# Nanobody design against a Marinomonas DUF4250 protein

An arginine, long and positively charged, stands out on a helical stretch of the target, a DUF4250 domain-containing protein from Marinomonas. All structures and binding effects described here are computed, and none is measured.

Target sequence: MNLNNQNIASMDINMLFSIINLKLRNDFSSLSSLCASFEIDEQRLIERLKSGGFHFETKENQFKRDSL

Starting nanobody (VHH): QVKLEESGGGLVQAGGSLRLSCAASGRTFSKYTMGWFRQTPGKERELVAAILPGGGPPHYADSVKGRFTISRDNAKSTVYLQMNSLKPEDTAVYYCAADDNDYGKLYWGPGTQVTVSS

Folding the sequences together gives this model.
Amino acid sequence: MNLNNQNIASMDINMLFSIINLKLRNDFSSLSSLCASFEIDEQRLIERLKSGGFHFETKENQFKRDSL
Amino acid sequence: QVKLEESGGGLVQAGGSLRLSCAASGRTFSKYTMGWFRQTPGKERELVAAILPGGGPPHYADSVKGRFTISRDNAKSTVYLQMNSLKPEDTAVYYCAADDNDYGKLYWGPGTQVTVSS
Repeated sequence: MNLNNQNIASMDINMLFSIINLKLRNDFSSLSSLCASFEIDEQRLIERLKSGGFHFETKENQFKRDSL
Repeated sequence: QVKLEESGGGLVQAGGSLRLSCAASGRTFSKYTMGWFRQTPGKERELVAAILPGGGPPHYADSVKGRFTISRDNAKSTVYLQMNSLKPEDTAVYYCAADDNDYGKLYWGPGTQVTVSS
């Protein structure tokens, strides 16, 4: 299943976190370039991962688990 | 750090099967998300399959879903890719990858060639 707006809404949240981070480490220097390449809504991706307890760290170009 | 080594590649006829193995040496295999990537000449590496540290439902590329199965054996520090119903377009170098999200580190194996002839 390729990344798209429909899949980011329905994919297991931990798998989404892992797949996005793998692509950021391997293929994309920014979240915006990843989202542009797959034609996905950056804000929707951020909100979906936020609902699972993850946030984007720009300095590391990675999503990270929220601290409590 | 982890060292990865793939095995099981080779030449196979279309419609056939291969099973790739990726042995990890080093500590902390059980915490990594494991993945299989593939690359054909002139193209970027494509994620084929991934599996979380705790197992659970794997992720597959649409082009391989229903034909490939990823699994892991944490006791043996090994991840597998069972490839069934192989097609010529599956021909690529297949790479094992280990992802340490806690430290932002991605480890790669050297790759194994899979060639599917018609």

Residues are numbered sequentially along each chain, without an antibody numbering scheme. Each step edits the current lead, meaning the best binder so far.

## Positions across the three CDR loops

Step 1 makes L106F in CDR3. The starting design has no reliable placement on the target, so its residues, Leu106 included, have no assignable contacts. With this edit, predicted binding appears diminished. The variant is also unplaced, so contacts cannot explain the drop.

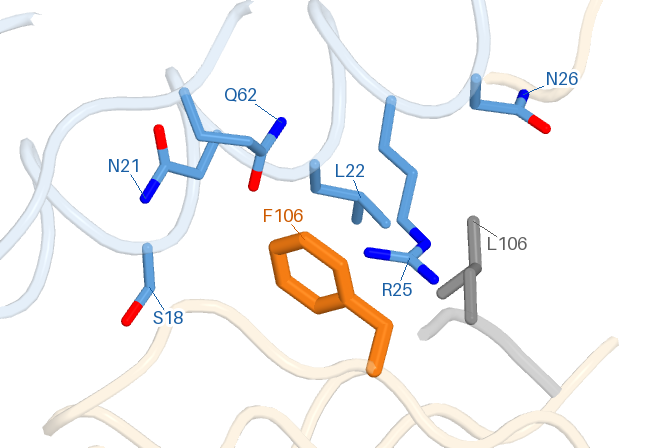
L106F near target Leu22, Arg25 and Asn26, with the old side chain gray, the new one orange and target residues blue. In every panel, a dashed line is a polar contact in that particular model; some don't hold up in repeat predictions, and the text doesn't count them.

Step 2, H59V, swaps a CDR2 histidine with no known partners for a small branched side chain. Modelled binding is roughly preserved. Val59 rests against target Met1 and Met15, a plausible hydrophobic match, but the edit is not kept.

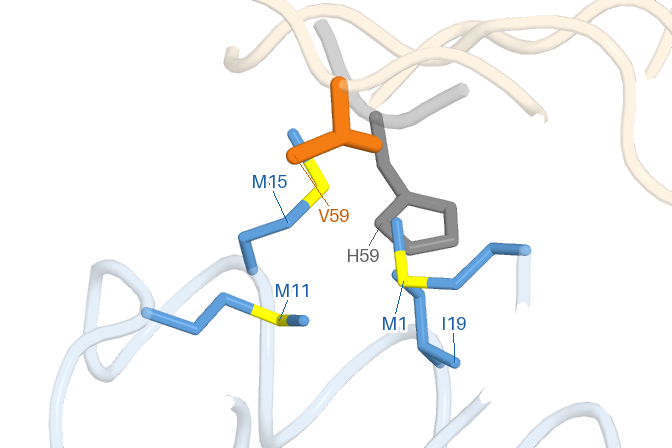
H59V with target Met1, Met11, Met15 and Ile19.

Step 3, T33S, removes a methyl group from CDR1, again with no contacts to start from. Against the current lead, the predicted advantage goes to the lead. Ser33 has no dependable contacts that could show why.

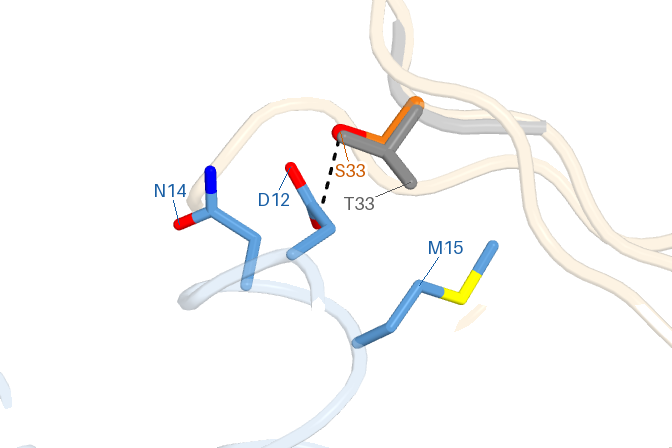
T33S near target Asp12, Asn14 and Met15, with the old binder overlaid on the new pose.

Step 4 combines T33S with D99Q, D100E and K105R in the unplaced CDR3. In their presence, computed binding appears diminished. No clear pose emerges, and the loss cannot be assigned to one edit.

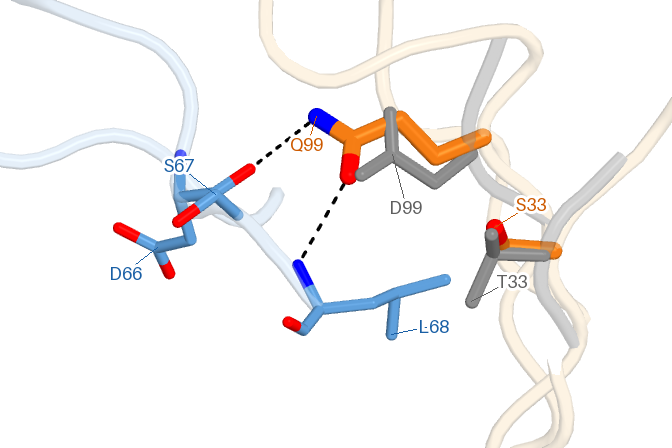
D99Q and T33S near target Asp66, Ser67 and Leu68, with the old binder overlaid on the new pose.

Step 5 makes L52I and P57K in CDR2, with D100Y and L106F in CDR3, all at positions without defined partners. Predicted binding is impaired. Even with the added aromatic rings, the placement stays uncertain.

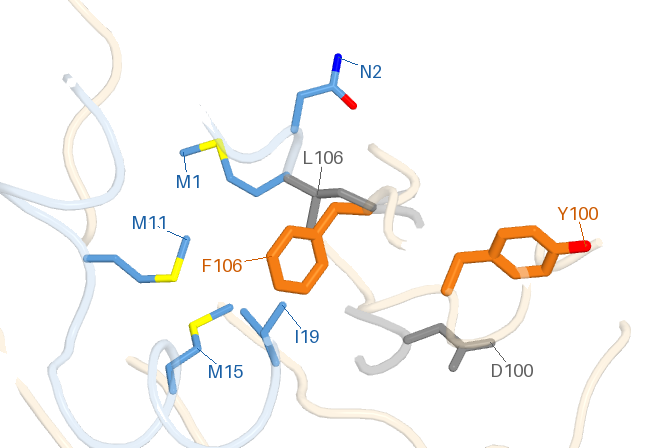
L106F and D100Y near target Met1, Met11, Met15 and Ile19, with the old binder overlaid on the new pose.

Step 6, G104Y, puts a large ring on a CDR3 glycine with no established contact. The computed comparison with the current lead is about a tie. The variant finds no settled pose, and the starting design remains the lead.

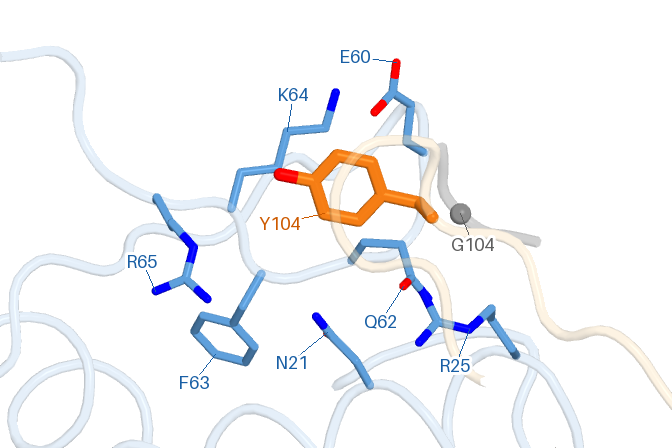
G104Y near target Asn21, Arg25, Gln62 and Arg65.

## CDR3, CDR2 and the target helix

Step 7, L106T, replaces the unplaced CDR3 leucine with a shorter, polar residue. With this edit, predicted binding appears enhanced, and the variant becomes the current lead. Thr106 lies against target Leu22 and hydrogen-bonds to target Arg25 and Asn26. Threonine probably suits this mixed patch because it offers both a methyl group and a hydroxyl in little space.

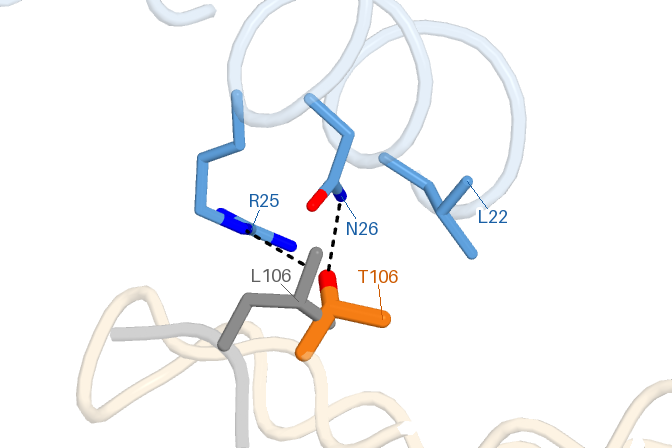
L106T with target Leu22, Arg25 and Asn26.

Step 8 makes N101S in CDR3, where Asn101 touches target Phe17 and Asn21 and hydrogen-bonds to Ser18 and Asn21. Modelled binding is essentially preserved. Ser101 keeps only the Phe17 contact, suggesting that the asparagine's hydrogen bonds bring little net benefit here. The lead is unchanged.

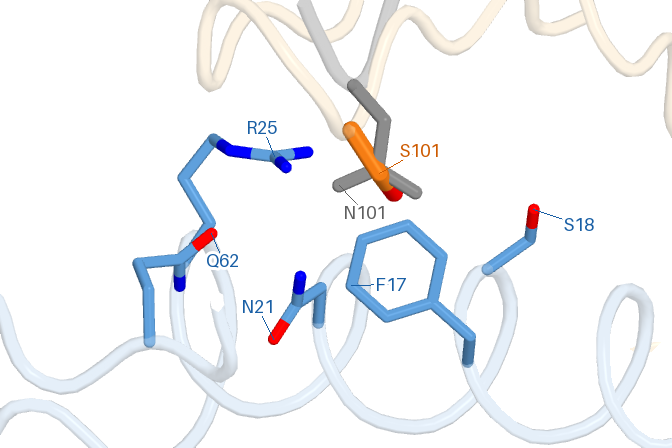
N101S with target Phe17, Ser18 and Asn21.

Step 9 combines L52N in CDR2 with D99W, N101S and K105A in CDR3. Beforehand, Leu52 touches target Asn14 and Met15, while Asp99 touches target Leu22 and forms a salt bridge with Arg25. Asn101 has the contacts just described, and Lys105 grazes target Arg25. The predicted advantage goes to the variant, and all four edits are carried forward.

Asn52 keeps the contact with target Met15 and hydrogen-bonds to Ser18 and the Asn14 backbone. Trp99 covers target Leu22 and hydrogen-bonds to the Ser18 backbone. Ser101 sits against target Phe17 and Ser18, bonds to Ser18, and uses its own backbone to bond to Asn21 and Arg25. Ala105 has no lasting contact.

Elsewhere, binder Pro57 meets target Asp12, binder Asp102 meets target Phe17, and the backbone of binder Asp100 bonds to target Arg25. Binder Thr33 stops packing against target Ser18, and binder Thr106 and Trp108 lose hydrogen bonds to target Arg25 and Asn26, respectively. The new network along the helix may outweigh these losses and the missing salt bridge, but no single edit can take the credit.

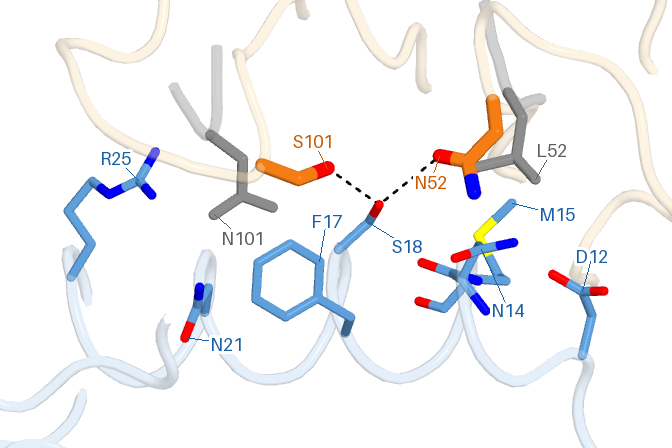
N101S and L52N with target Asn14, Met15, Phe17, Ser18, Asn21 and Arg25.

Step 10 makes I51W in CDR2, where Ile51 only brushes target Met15. In its presence, computed binding appears greatly diminished. Trp51 makes no better contact. Its neighbour Asn52 trades hydrogen bonds with target Asn14 and Ser18 for bonding to Asp12, and binder Asp62 leaves target Asn2. The bulky ring probably distorts the loop.

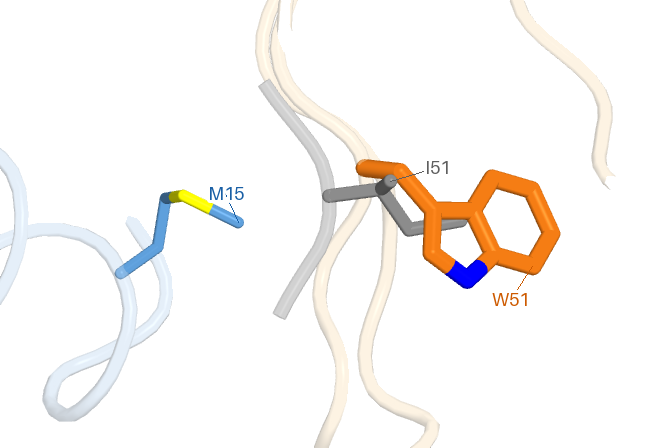
I51W beside target Met15.

Step 11, T106L, restores the original leucine where Thr106 touches target Leu22 and hydrogen-bonds to Asn26. Predicted binding is severely impaired. The binder no longer has a reliable placement, which supports a need for a small polar residue here even after the changes of step 9.

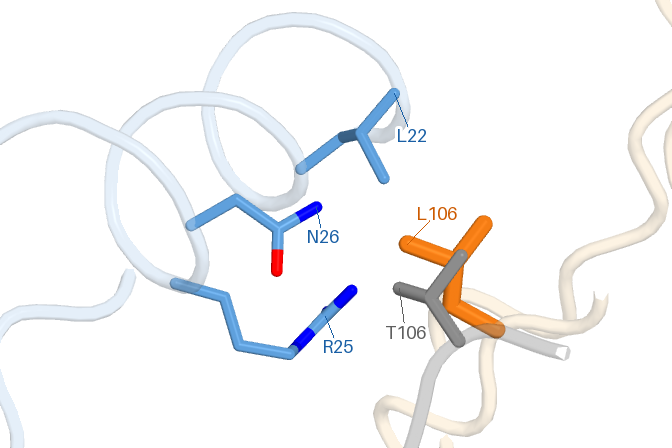
T106L with target Leu22, Arg25 and Asn26.

Step 12 makes N52H, replacing the asparagine that touches target Met15 and bonds to Ser18 and the Asn14 backbone. The modelled advantage goes to the current lead. His52 merely rests on target Asn14, and binder Asp100 and Ser101 lose their backbone bonds to target Arg25. The ring seems unable to reproduce the amide's bonding geometry, with effects that reach CDR3.

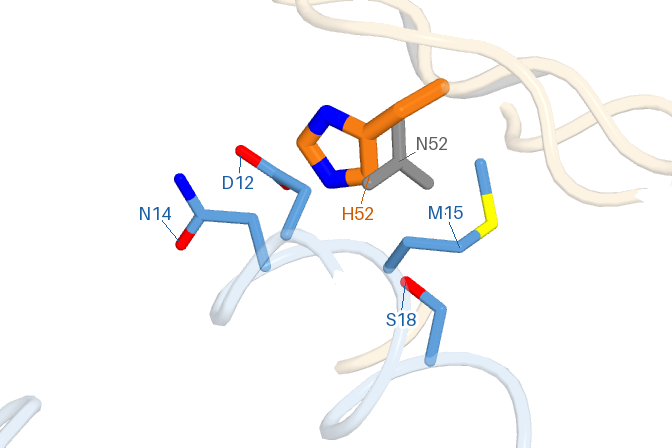
N52H with target Asp12, Asn14, Met15 and Ser18.

Step 13, T106R, puts a long cationic side chain where threonine meets target Leu22 and bonds to Asn26. With this edit, predicted binding appears diminished. Arg106 touches both residues but lacks the hydrogen bond, so polarity alone is probably insufficient without the right reach.

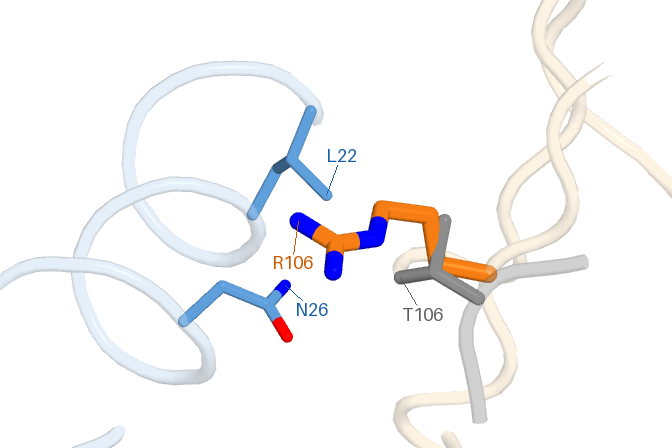
T106R with target Leu22 and Asn26.

## Around target Arg25 and Phe17

Step 14, Y103G, removes a CDR3 ring that only skims target Arg25. Computed binding is improved, and the variant becomes the current lead. Gly103 is just as marginal a contact, and binder Phe37 loses its packing against target Leu22. The contacts do not explain the gain, though glycine may let the loop settle more easily.

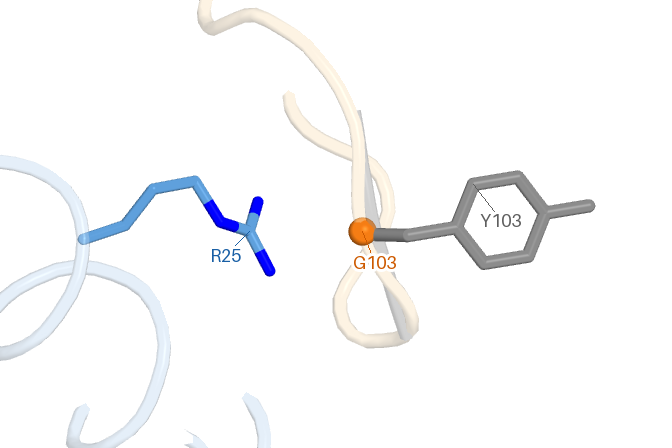
Y103G beside target Arg25.

Step 15 combines N52L, P57Y, S101K and G104E. In the lead, Asn52 bonds to target Asn14 and Ser18, Pro57 touches target Asp12, Ser101 engages target Phe17, Ser18, Asn21 and Arg25, and the Gly104 backbone bonds to target Arg25. The predicted advantage lies with the current lead by a wide margin.

Leu52 touches target Asn14 and Met15 without hydrogen bonds. Lys101 keeps target Phe17 and Asn21, loses Ser18 and Arg25, and brings its positive charge near Arg65. Tyr57 and Glu104 retain the earlier contacts, and binder Trp99 gains a bond to target Ser18. Lost hydrogen bonds and charge repulsion are plausible causes, although neither is isolated.

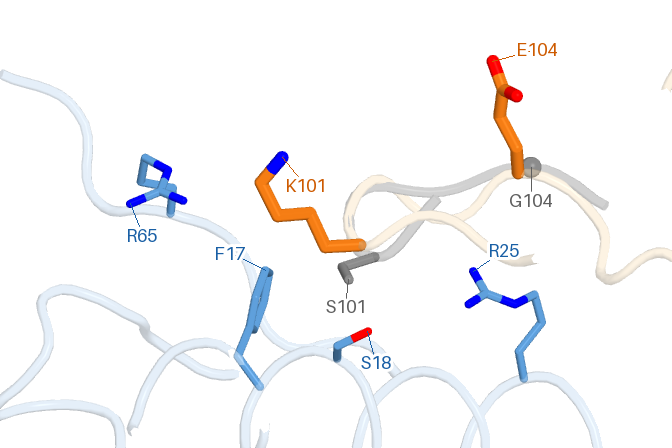
S101K and G104E with target Phe17, Ser18, Arg25 and Arg65.

Step 16, D100N, neutralizes a CDR3 residue whose backbone bonds to target Arg25. In its presence, modelled binding appears largely unaffected. Asn100 makes the same bond, likely because a main-chain contact depends little on side-chain charge. The lead keeps Asp100.

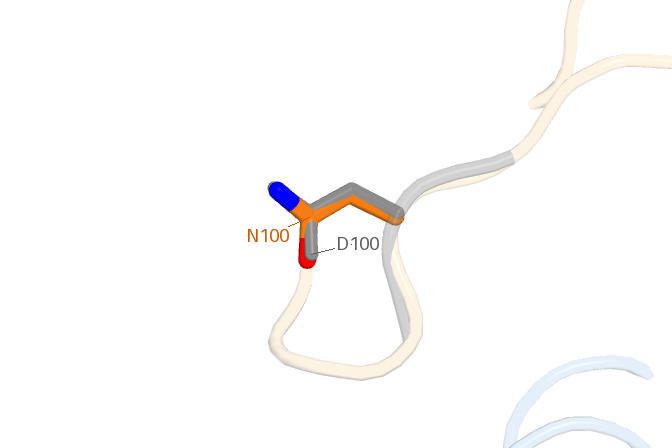
D100N, with no target residue near enough to be drawn.

## Around target Ser18 and Leu22

Step 17 makes W99N, where Trp99 lies on target Leu22 and bonds to the Ser18 backbone. Predicted binding is strongly impaired, and no dependable pose remains. Asparagine can donate a hydrogen bond, but it probably lacks the reach and broad nonpolar face that let tryptophan serve both partners.

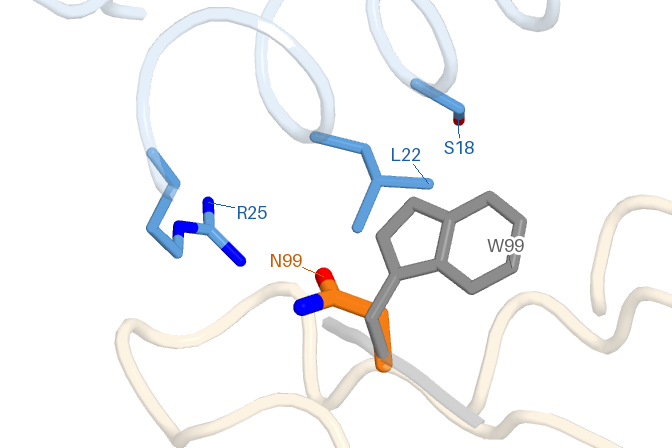
W99N with target Ser18, Leu22 and Arg25, with the variant overlaid on the earlier design's pose.

Step 18 combines T33G, N52L, W99M and G103A. Binder Thr33, Asn52 and Trp99 all hydrogen-bond to target Ser18, while Gly103 grazes target Arg25. The computed comparison heavily favors the current lead. The variant cannot be placed with confidence. Stripping polar partners from around target Ser18 is a likely cause, but the edits cannot be separated.

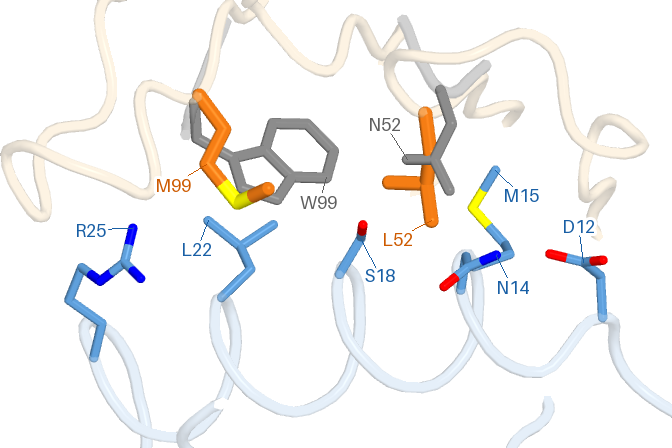
N52L and W99M with target Asn14, Met15, Ser18 and Leu22, with the variant overlaid on the earlier design's pose.

Step 19 makes N52W, P57A, D100Y and T106H. On the target, the outgoing asparagine contacts Asn14, Met15 and Ser18, the proline Asp12, the aspartate Arg25, and the threonine Leu22 and Asn26. With these edits, predicted binding appears sharply diminished, and the pose becomes uncertain. Rings at binder positions 52 and 106 may crowd sites that suit compact residues, in line with steps 12 and 13.

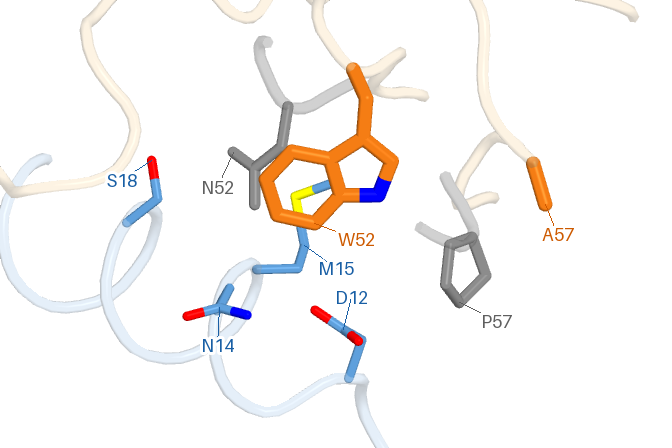
N52W and P57A with target Asp12, Asn14, Met15 and Ser18.

## The whole interface

The best design is the lead from step 14, carrying L52N, D99W, N101S, Y103G, K105A and L106T. Its predicted binding is far better than that of the start, and its modelled interface is moderately confident.

Final sequence: QVKLEESGGGLVQAGGSLRLSCAASGRTFSKYTMGWFRQTPGKERELVAAINPGGGPPHYADSVKGRFTISRDNAKSTVYLQMNSLKPEDTAVYYCAAWDSDGGATYWGPGTQVTVSS

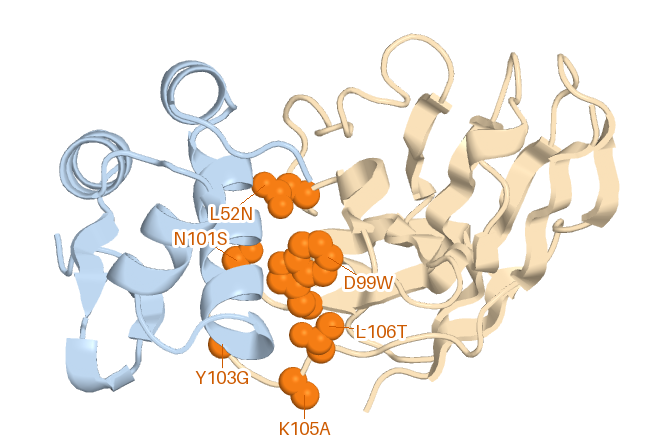
The final complex, with the target pale blue, the binder pale orange and side chains that differ from the start as orange spheres.

The predictions favor a binder that follows the target's helical surface from Asn14 to Asn26, pairing packing with hydrogen bonds. Single edits give the clearest support to three binder positions: a compact amide at 52 for target Asn14 and Ser18, a large aromatic donor at 99 for target Leu22 and the Ser18 backbone, and a small hydroxyl-bearing residue at 106 for target Leu22 and Asn26. Glycine is also preferred to tyrosine at binder position 103.

Other modelled contacts are less directly tested. The backbones of binder Asp100, Ser101 and Gly104 hold target Arg25, binder Thr33 bonds to target Ser18, and binder Asp102 touches target Phe17 and forms a salt bridge with Arg65. Binder Leu47, Ala50 and His59 together cover the target's hydrophobic patch of Met1, Met11, Met15 and Ile19.

On the binder, the predictions argue against tryptophan at 51, histidine at 52, a short polar residue at 99, and leucine, phenylalanine or arginine at 106. More tentatively, they disfavor a positive charge at 101, near target Arg65, and combinations that remove the hydrogen bonds around target Ser18.